# Redesigning a minibinder against a RelE/ParE family toxin

The target is a type II toxin-antitoxin system RelE/ParE family toxin from Photobacterium damselae.

Target sequence: MKIKIISLNEHIDPLAVFFQSIPTEFLSLIRGKFTRYQEYGDIIPCKSLKTLNPKIWKYKGLIYKLRIDCGQQSARILFARSDHNLIILHGFLKTSRKTPVRDAHLAIENLSNLDCAIDWI

Starting binder sequence: MSELGRRIDEAVQAHKRDPSTLTNEQIQAILDMAGDAWQRIRANEATQEDREVYALGRELLLYMILGPEAFQ

Co-folded model of the target and the binder:
């Protein structure tokens, strides 16, 4: 199973938000989660995995939210699935119980632009 | 490639061979430079050096979160 990260165009790269939104100490924890996904081919159902509700957020498709905890901080990785690939859409530090509107809209925008993606890892 | 790009590339390739060649502080510095470069790319103000720095920081990030299998 593969985790794919796409550049949607020369001005939109979902991976870029990791540089600004997620502290470096999360990287090894993220790798641990992604390694399990790569081995099993699909996300194993767990309490760390939820969805961004399409009816509430008014979008087509399905966005998953993966929780990553590091000490007192928590992050979310937003992603879509395509066949057996995990496509990273966005990531952010969780500061409230609800998904921030900005972060949800960024992920939804990136999902809607997947057909225009020109680069893969 | 710019001189800064060459230095970052050397550091990234060394880290891929042996993770202990970079400290956490050095990794953070490379990723911070890549983030700054991305802001200039988004603003359509990037130099060629900025594009090199961003690409290399992206490579380091991918290696750290996906491992060597990201490049097969």

Every structure and every effect on binding described here is predicted by computation, not measured.

## Variant 1: R58→M + L62→G

Q: What happens when R58 becomes methionine and L62 becomes glycine in the binder's third helix?

A: The pair is computed to be strongly unfavorable. In the starting design, R58 forms a salt bridge with target D13 and rests against L15, while L62 meets the target's hydrophobic I5, L15 and I121. The variant has no reliable predicted placement, plausibly because it gives up both a charge pair and a nonpolar side chain.

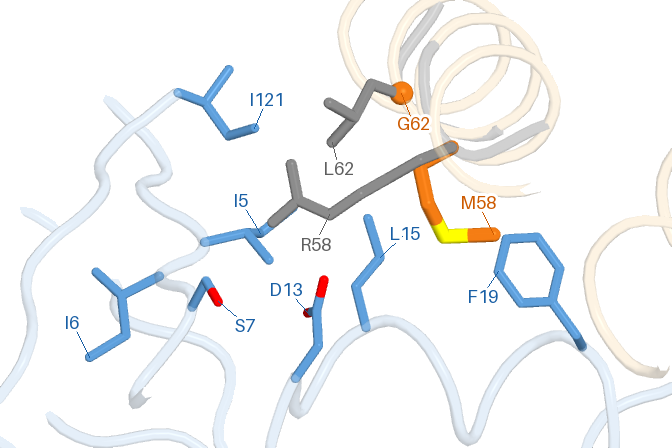
R58→M + L62→G overlaid on the starting pose, with old side chains gray, new ones orange and target residues, including I5, D13, L15 and I121, blue. Each close-up shows one of several predicted models, with close polar atoms joined by dashes; the text follows the consensus of the predictions, so the two can differ.

## Variant 2: N24→R + I65→L

Q: How does the binder fare with arginine at 24 in helix 2 and leucine at 65 in helix 3?

A: This variant is computed to be favorable and becomes the best design so far. L65 keeps isoleucine's contacts with target L27 and I30 and also reaches F18. Position 24 has no stable contact before or after. Leucine's different branching may explain the gain, but the two changes are not separated.

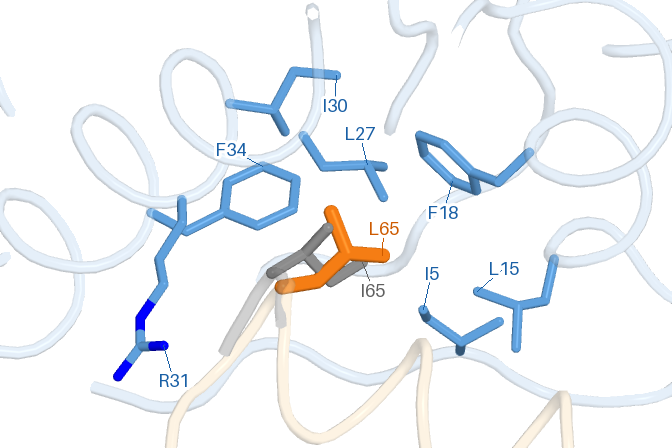
I65→L beside target F18, L27 and I30.

## Variant 3: R58→W + L62→R

Q: What if binder position 58 takes tryptophan and an arginine appears one turn along, at 62?

A: The result is computed to be highly unfavorable. No dependable complex is predicted. Tryptophan cannot reproduce the salt bridge to target D13, and R62 would bring a charge to where leucine meets target I5 and L15. Either could be responsible.

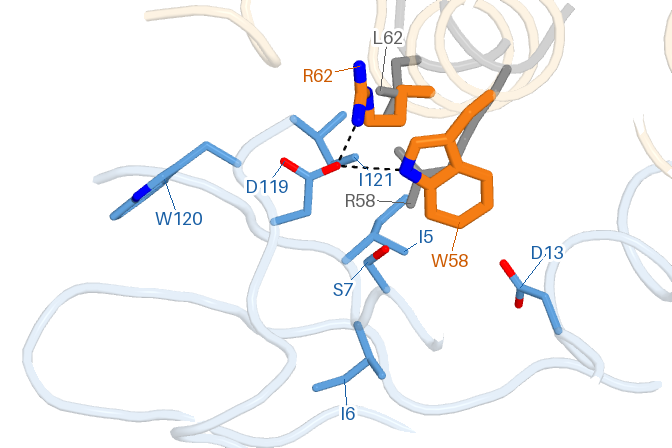
R58→W + L62→R near target I5, D13 and I121.

## Variant 4: R42→Q + R58→Y

Q: What follows from trading two binder arginines for glutamine at 42 and tyrosine at 58?

A: The trade is computed to be unfavorable by a wide margin. R42, in helix 2, only grazes target H11 and Q20, whereas R58 pairs with target D13. That makes R58 the likelier loss, although the variant's position is too uncertain to show new contacts.

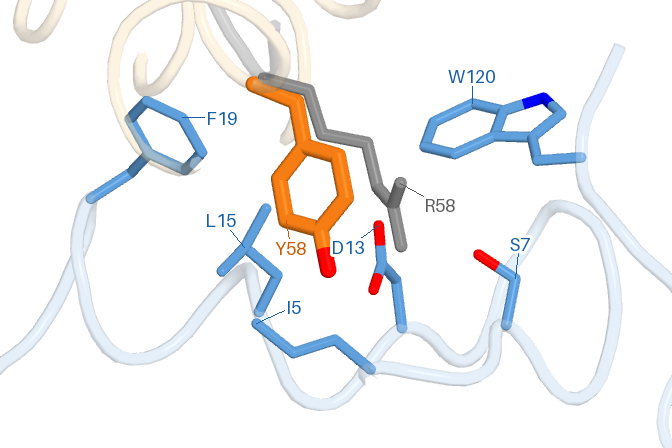
R58→Y overlaid on the earlier pose, near target D13, L15 and F19.

## Variant 5: R42→V + G57→A

Q: What do small nonpolar side chains do at binder positions 42 and 57?

A: They are computed to be favorable, and both are carried forward. V42 settles against target H11, which arginine only brushed. In helix 3, A57 supplies a methyl group against target F19, which glycine scarcely reached. Closer packing at either site may help, as may alanine's greater tendency to form a helix.

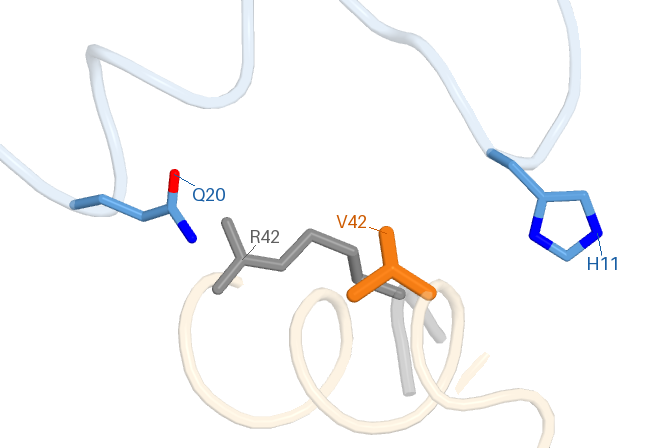
R42→V with target H11 and Q20.

## Variant 6: R58→I + L62→I

Q: How does the binder respond to isoleucine at both 58 and 62?

A: Together these changes are computed to be very unfavorable. The binder is no longer placed with any certainty. Isoleucine keeps position 62 hydrophobic, but its branching may fit target I5 and L15 differently, and at 58 it offers no charge to complement target D13.

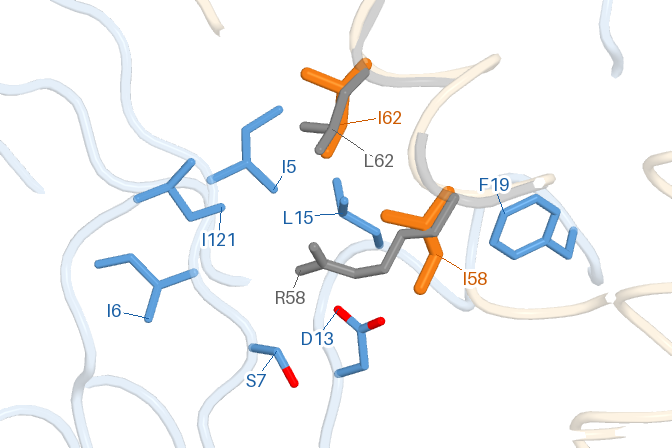
R58→I + L62→I superimposed on the earlier pose, with target I5, D13 and L15.

## Variant 7: W38→S + M64→Q + L65→M

Q: What is the effect of serine at 38 in the binder's helix 2, with glutamine at 64 and methionine at 65 in helix 3?

A: The effect is computed to be strongly unfavorable. In the best design so far, W38 covers the target's E10 to D13 loop and A16, M64 touches target L27, and L65 meets target F18 and I30. The variant yields no trustworthy arrangement. Losing the large ring and making 64 polar probably removes useful packing.

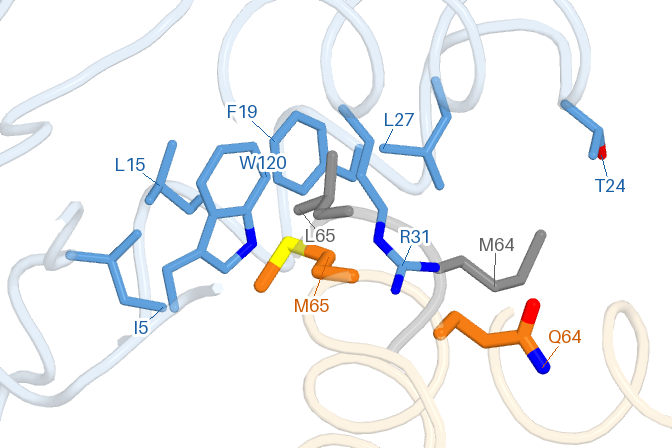
M64→Q + L65→M near target F19, L27 and R31.

## Variant 8: W38→Y + R58→K + G67→A

Q: What comes of three conservative binder changes, to tyrosine at 38, lysine at 58 and alanine at loop position 67?

A: The set is computed to be highly unfavorable. Beforehand, W38 lies over the target loop, R58 pairs with target D13, and G67 skims target R31. Afterward, the contacts cannot be read reliably. Lysine keeps the charge but may lack the reach and hydrogen-bonding geometry of arginine, though no single change can be blamed.

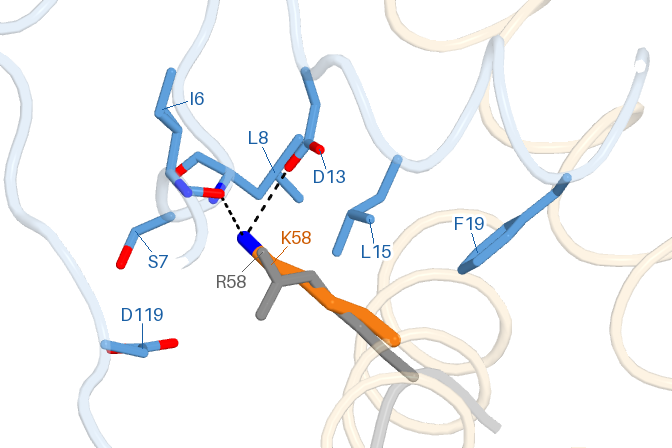
R58→K near target S7, D13 and L15.

## Variant 9: R58→L + L61→Y

Q: Where do leucine at 58 and tyrosine at 61 leave the binder?

A: This pairing is computed to be sharply unfavorable. L61, in helix 3, nestles among target L15, F18, F19 and L27. A larger ring with a hydroxyl may crowd that hydrophobic patch, while L58 cannot form the salt bridge to target D13. No convincing binding geometry emerges to distinguish these explanations.

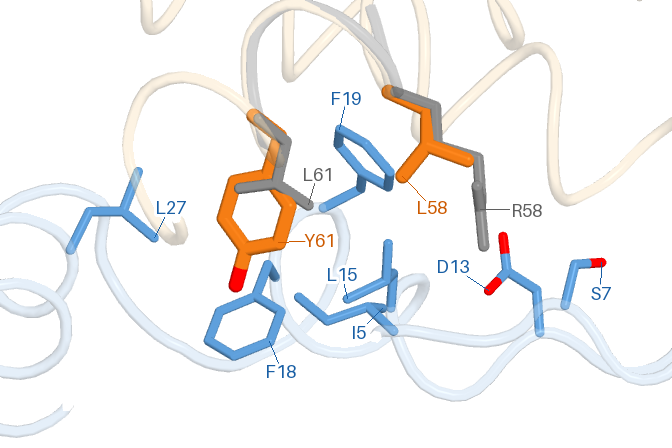
R58→L + L61→Y overlaid on the earlier pose, among target D13, L15, F18, F19 and L27.

## Variant 10: L31→F + W38→Y + L65→I

Q: What if the binder's helix 2 takes phenylalanine at 31 and tyrosine at 38, while 65 returns to isoleucine?

A: The combination is computed to be favorable and becomes the best design so far. Where L31 met only target F19, F31 also reaches T24 and L27. Y38 covers less of the target loop than tryptophan but hydrogen-bonds to the backbone of H11 and D13, still lying against both and A16. I65 exchanges target F18 for L27 and keeps I30, and binder Y54 gains packing against target D13.

Broader packing and the new hydrogen bonds could both contribute. Y38 also appeared in variant 8, which suggests that the trouble there lay in its accompanying changes or context.

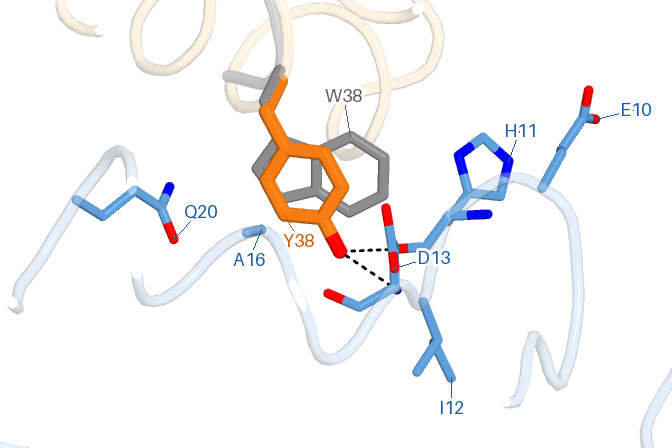
W38→Y beside target H11, D13 and A16.

## Variant 11: I65→Y + L66→Y

Q: How do two tyrosines perform at the end of the binder's third helix?

A: They are computed to be very unfavorable. I65 normally sits against target L27 and I30, and L66 against I3 on a target strand and F34 on a target helix. The variant has no settled placement. These nonpolar sites may have too little room for the rings, or no partners for their hydroxyls.

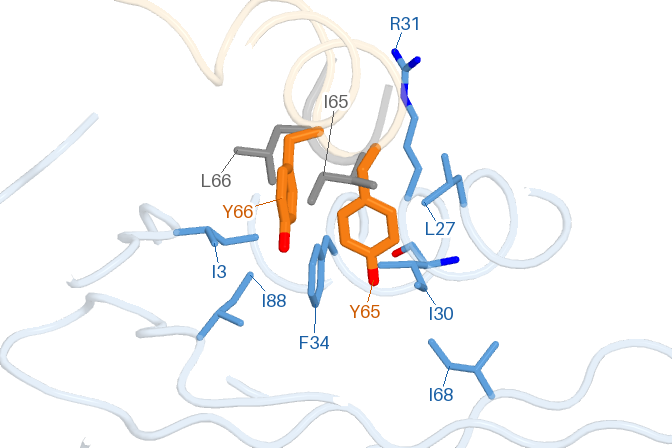
I65→Y + L66→Y superimposed on the earlier pose, with target I3, L27, I30 and F34.

## Variant 12: F31→K + L62→E + L66→N

Q: What happens with lysine, glutamate and asparagine at binder positions 31, 62 and 66?

A: The outcome is computed to be strongly unfavorable. All three replace side chains that meet hydrophobic target residues: F31 on F19 and L27, L62 on L15, and L66 on I3 and F34. Burying charged or polar groups there would be costly, which may be why no credible complex is predicted.

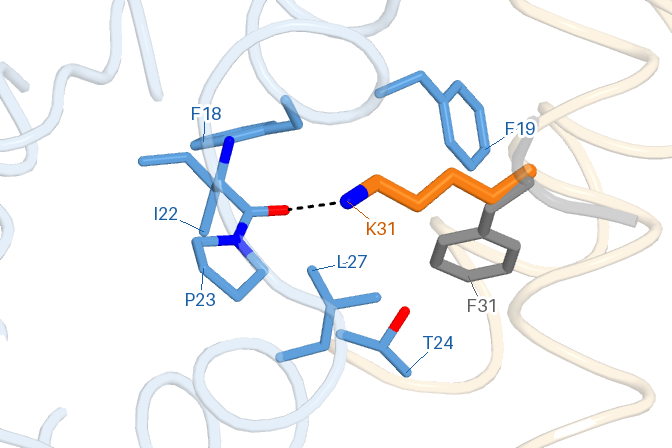
F31→K near target F19, T24 and L27.

## Variant 13: Q39→D + L66→I + P68→I

Q: How does the binder take aspartate at 39 in helix 2, with isoleucine at 66 and at loop position 68?

A: These changes are computed to be highly unfavorable. Q39 and P68 make only glancing contact with target Q20 and R31, respectively, while L66 leans on target I3 and F34. Leucine's shape may matter, but the variant's placement is uncertain and the old contacts do not readily explain so large a drop.

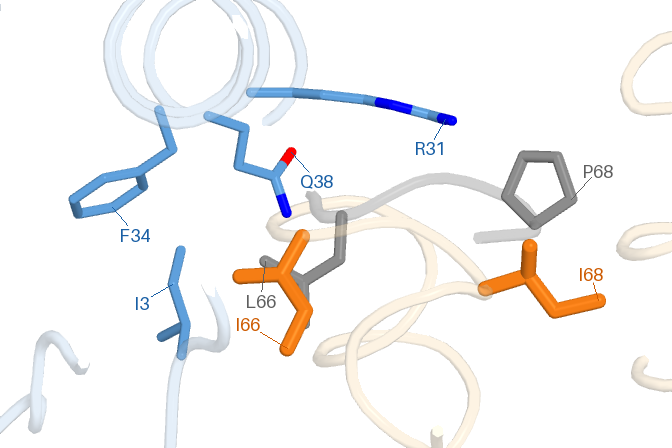
L66→I + P68→I with target I3, R31, F34 and Q38.

## Variant 14: R58→Q + I65→H

Q: What results from glutamine at binder position 58 and histidine at 65?

A: By a large margin, this is computed to be unfavorable. Glutamine can donate hydrogen bonds but lacks arginine's charge for target D13, and histidine is more polar than the isoleucine facing target L27 and I30. Both are plausible causes, though the new contacts remain unresolved.

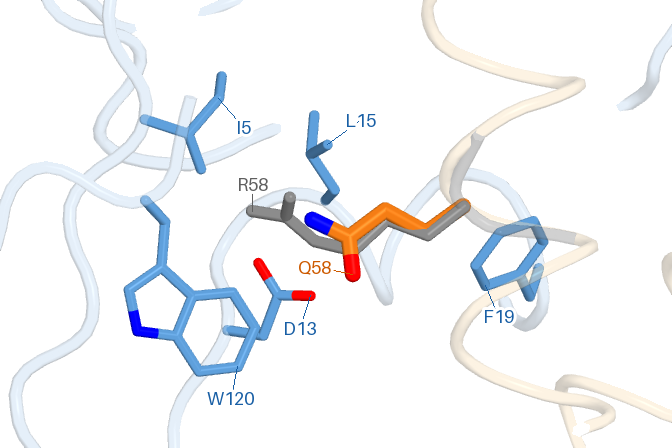
R58→Q overlaid on the earlier pose, near target D13 and L15.

## Variant 15: Y38→R + A57→M + L62→M

Q: What do long, flexible side chains bring to binder positions 38, 57 and 62?

A: The trio is computed to be strongly unfavorable. R38 hydrogen-bonds to the target backbone at E10 and H11 and still touches A16, but loses tyrosine's packing on H11 and D13. M57 meets target Q20 instead of F19, and M62 keeps target L15 and adds I5.

Elsewhere, binder F31 and A34 lose target F19, and Q28 loses its hydrogen bond to target T24. New contacts, including binder I65 with F19, evidently do not compensate. One reading is that the bulkier M57 displaces the residues gathered around F19.

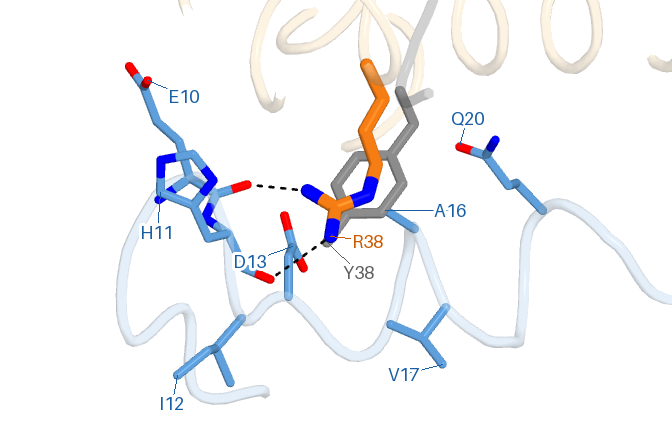
Y38→R beside target E10, H11, D13 and A16.

## Variant 16: F31→L + Y38→W + V42→R

Q: What if binder positions 31, 38 and 42 return to their starting residues?

A: The reversal is computed to be very unfavorable. L31 retains target F19 but loses T24 and L27. W38 spreads more widely over the target loop without tyrosine's backbone hydrogen bonds, and R42 hardly reaches target H11. Binder Y63 and L66 gain backbone hydrogen bonds to target R31 and Q38, respectively, but these apparently do not offset the losses along helix 2.

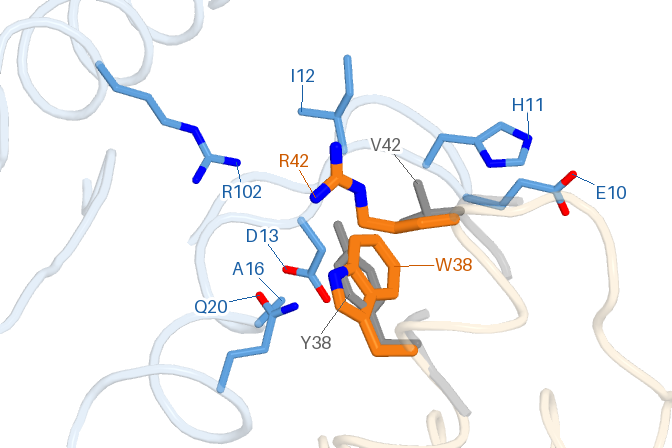
Y38→W + V42→R near target H11, D13, A16 and Q20.

## The final design

The best design overall is variant 10, which carries N24→R + L31→F + W38→Y + R42→V + G57→A. Relative to the start, it is computed to be strongly favorable, and its interface is predicted with confidence.

Final binder sequence: MSELGRRIDEAVQAHKRDPSTLTREQIQAIFDMAGDAYQRIVANEATQEDREVYALARELLLYMILGPEAFQ

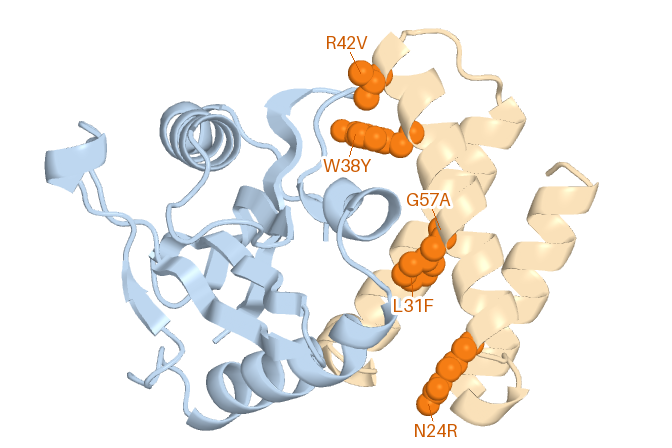
The whole final complex, with the target pale blue, the binder pale orange and side chains that differ from the start as orange spheres.

## What this target wants from a binder

The predictions favor close nonpolar packing on the target's helices. Binder F31, A34, Y54, A57 and L61 surround target F19, with an aromatic ring favored at 31 and a small side chain at 57. Binder L62, M64, I65 and L66 extend this cover over target L15, L27, I30, I3 and F34. Position 65 accommodates either isoleucine or leucine.

At the target loop, the predictions favor specific polar partners. Binder R58 forms a salt bridge with target D13, Y54 hydrogen-bonds to the same residue, and Y38 hydrogen-bonds to the loop's backbone. A compact V42, along with N44 and the backbone of I41, engages target H11. Farther away, binder Q28 hydrogen-bonds to target T24.

The predictions disfavor replacing R58, putting polar or charged groups on the binder's hydrophobic face, and adding bulk at 57, 61, 65 or 66. Every variant that replaces L62 or L66 also fares poorly, even when the substitute is isoleucine. Because the changes always come in groups, these preferences for individual positions remain inferences.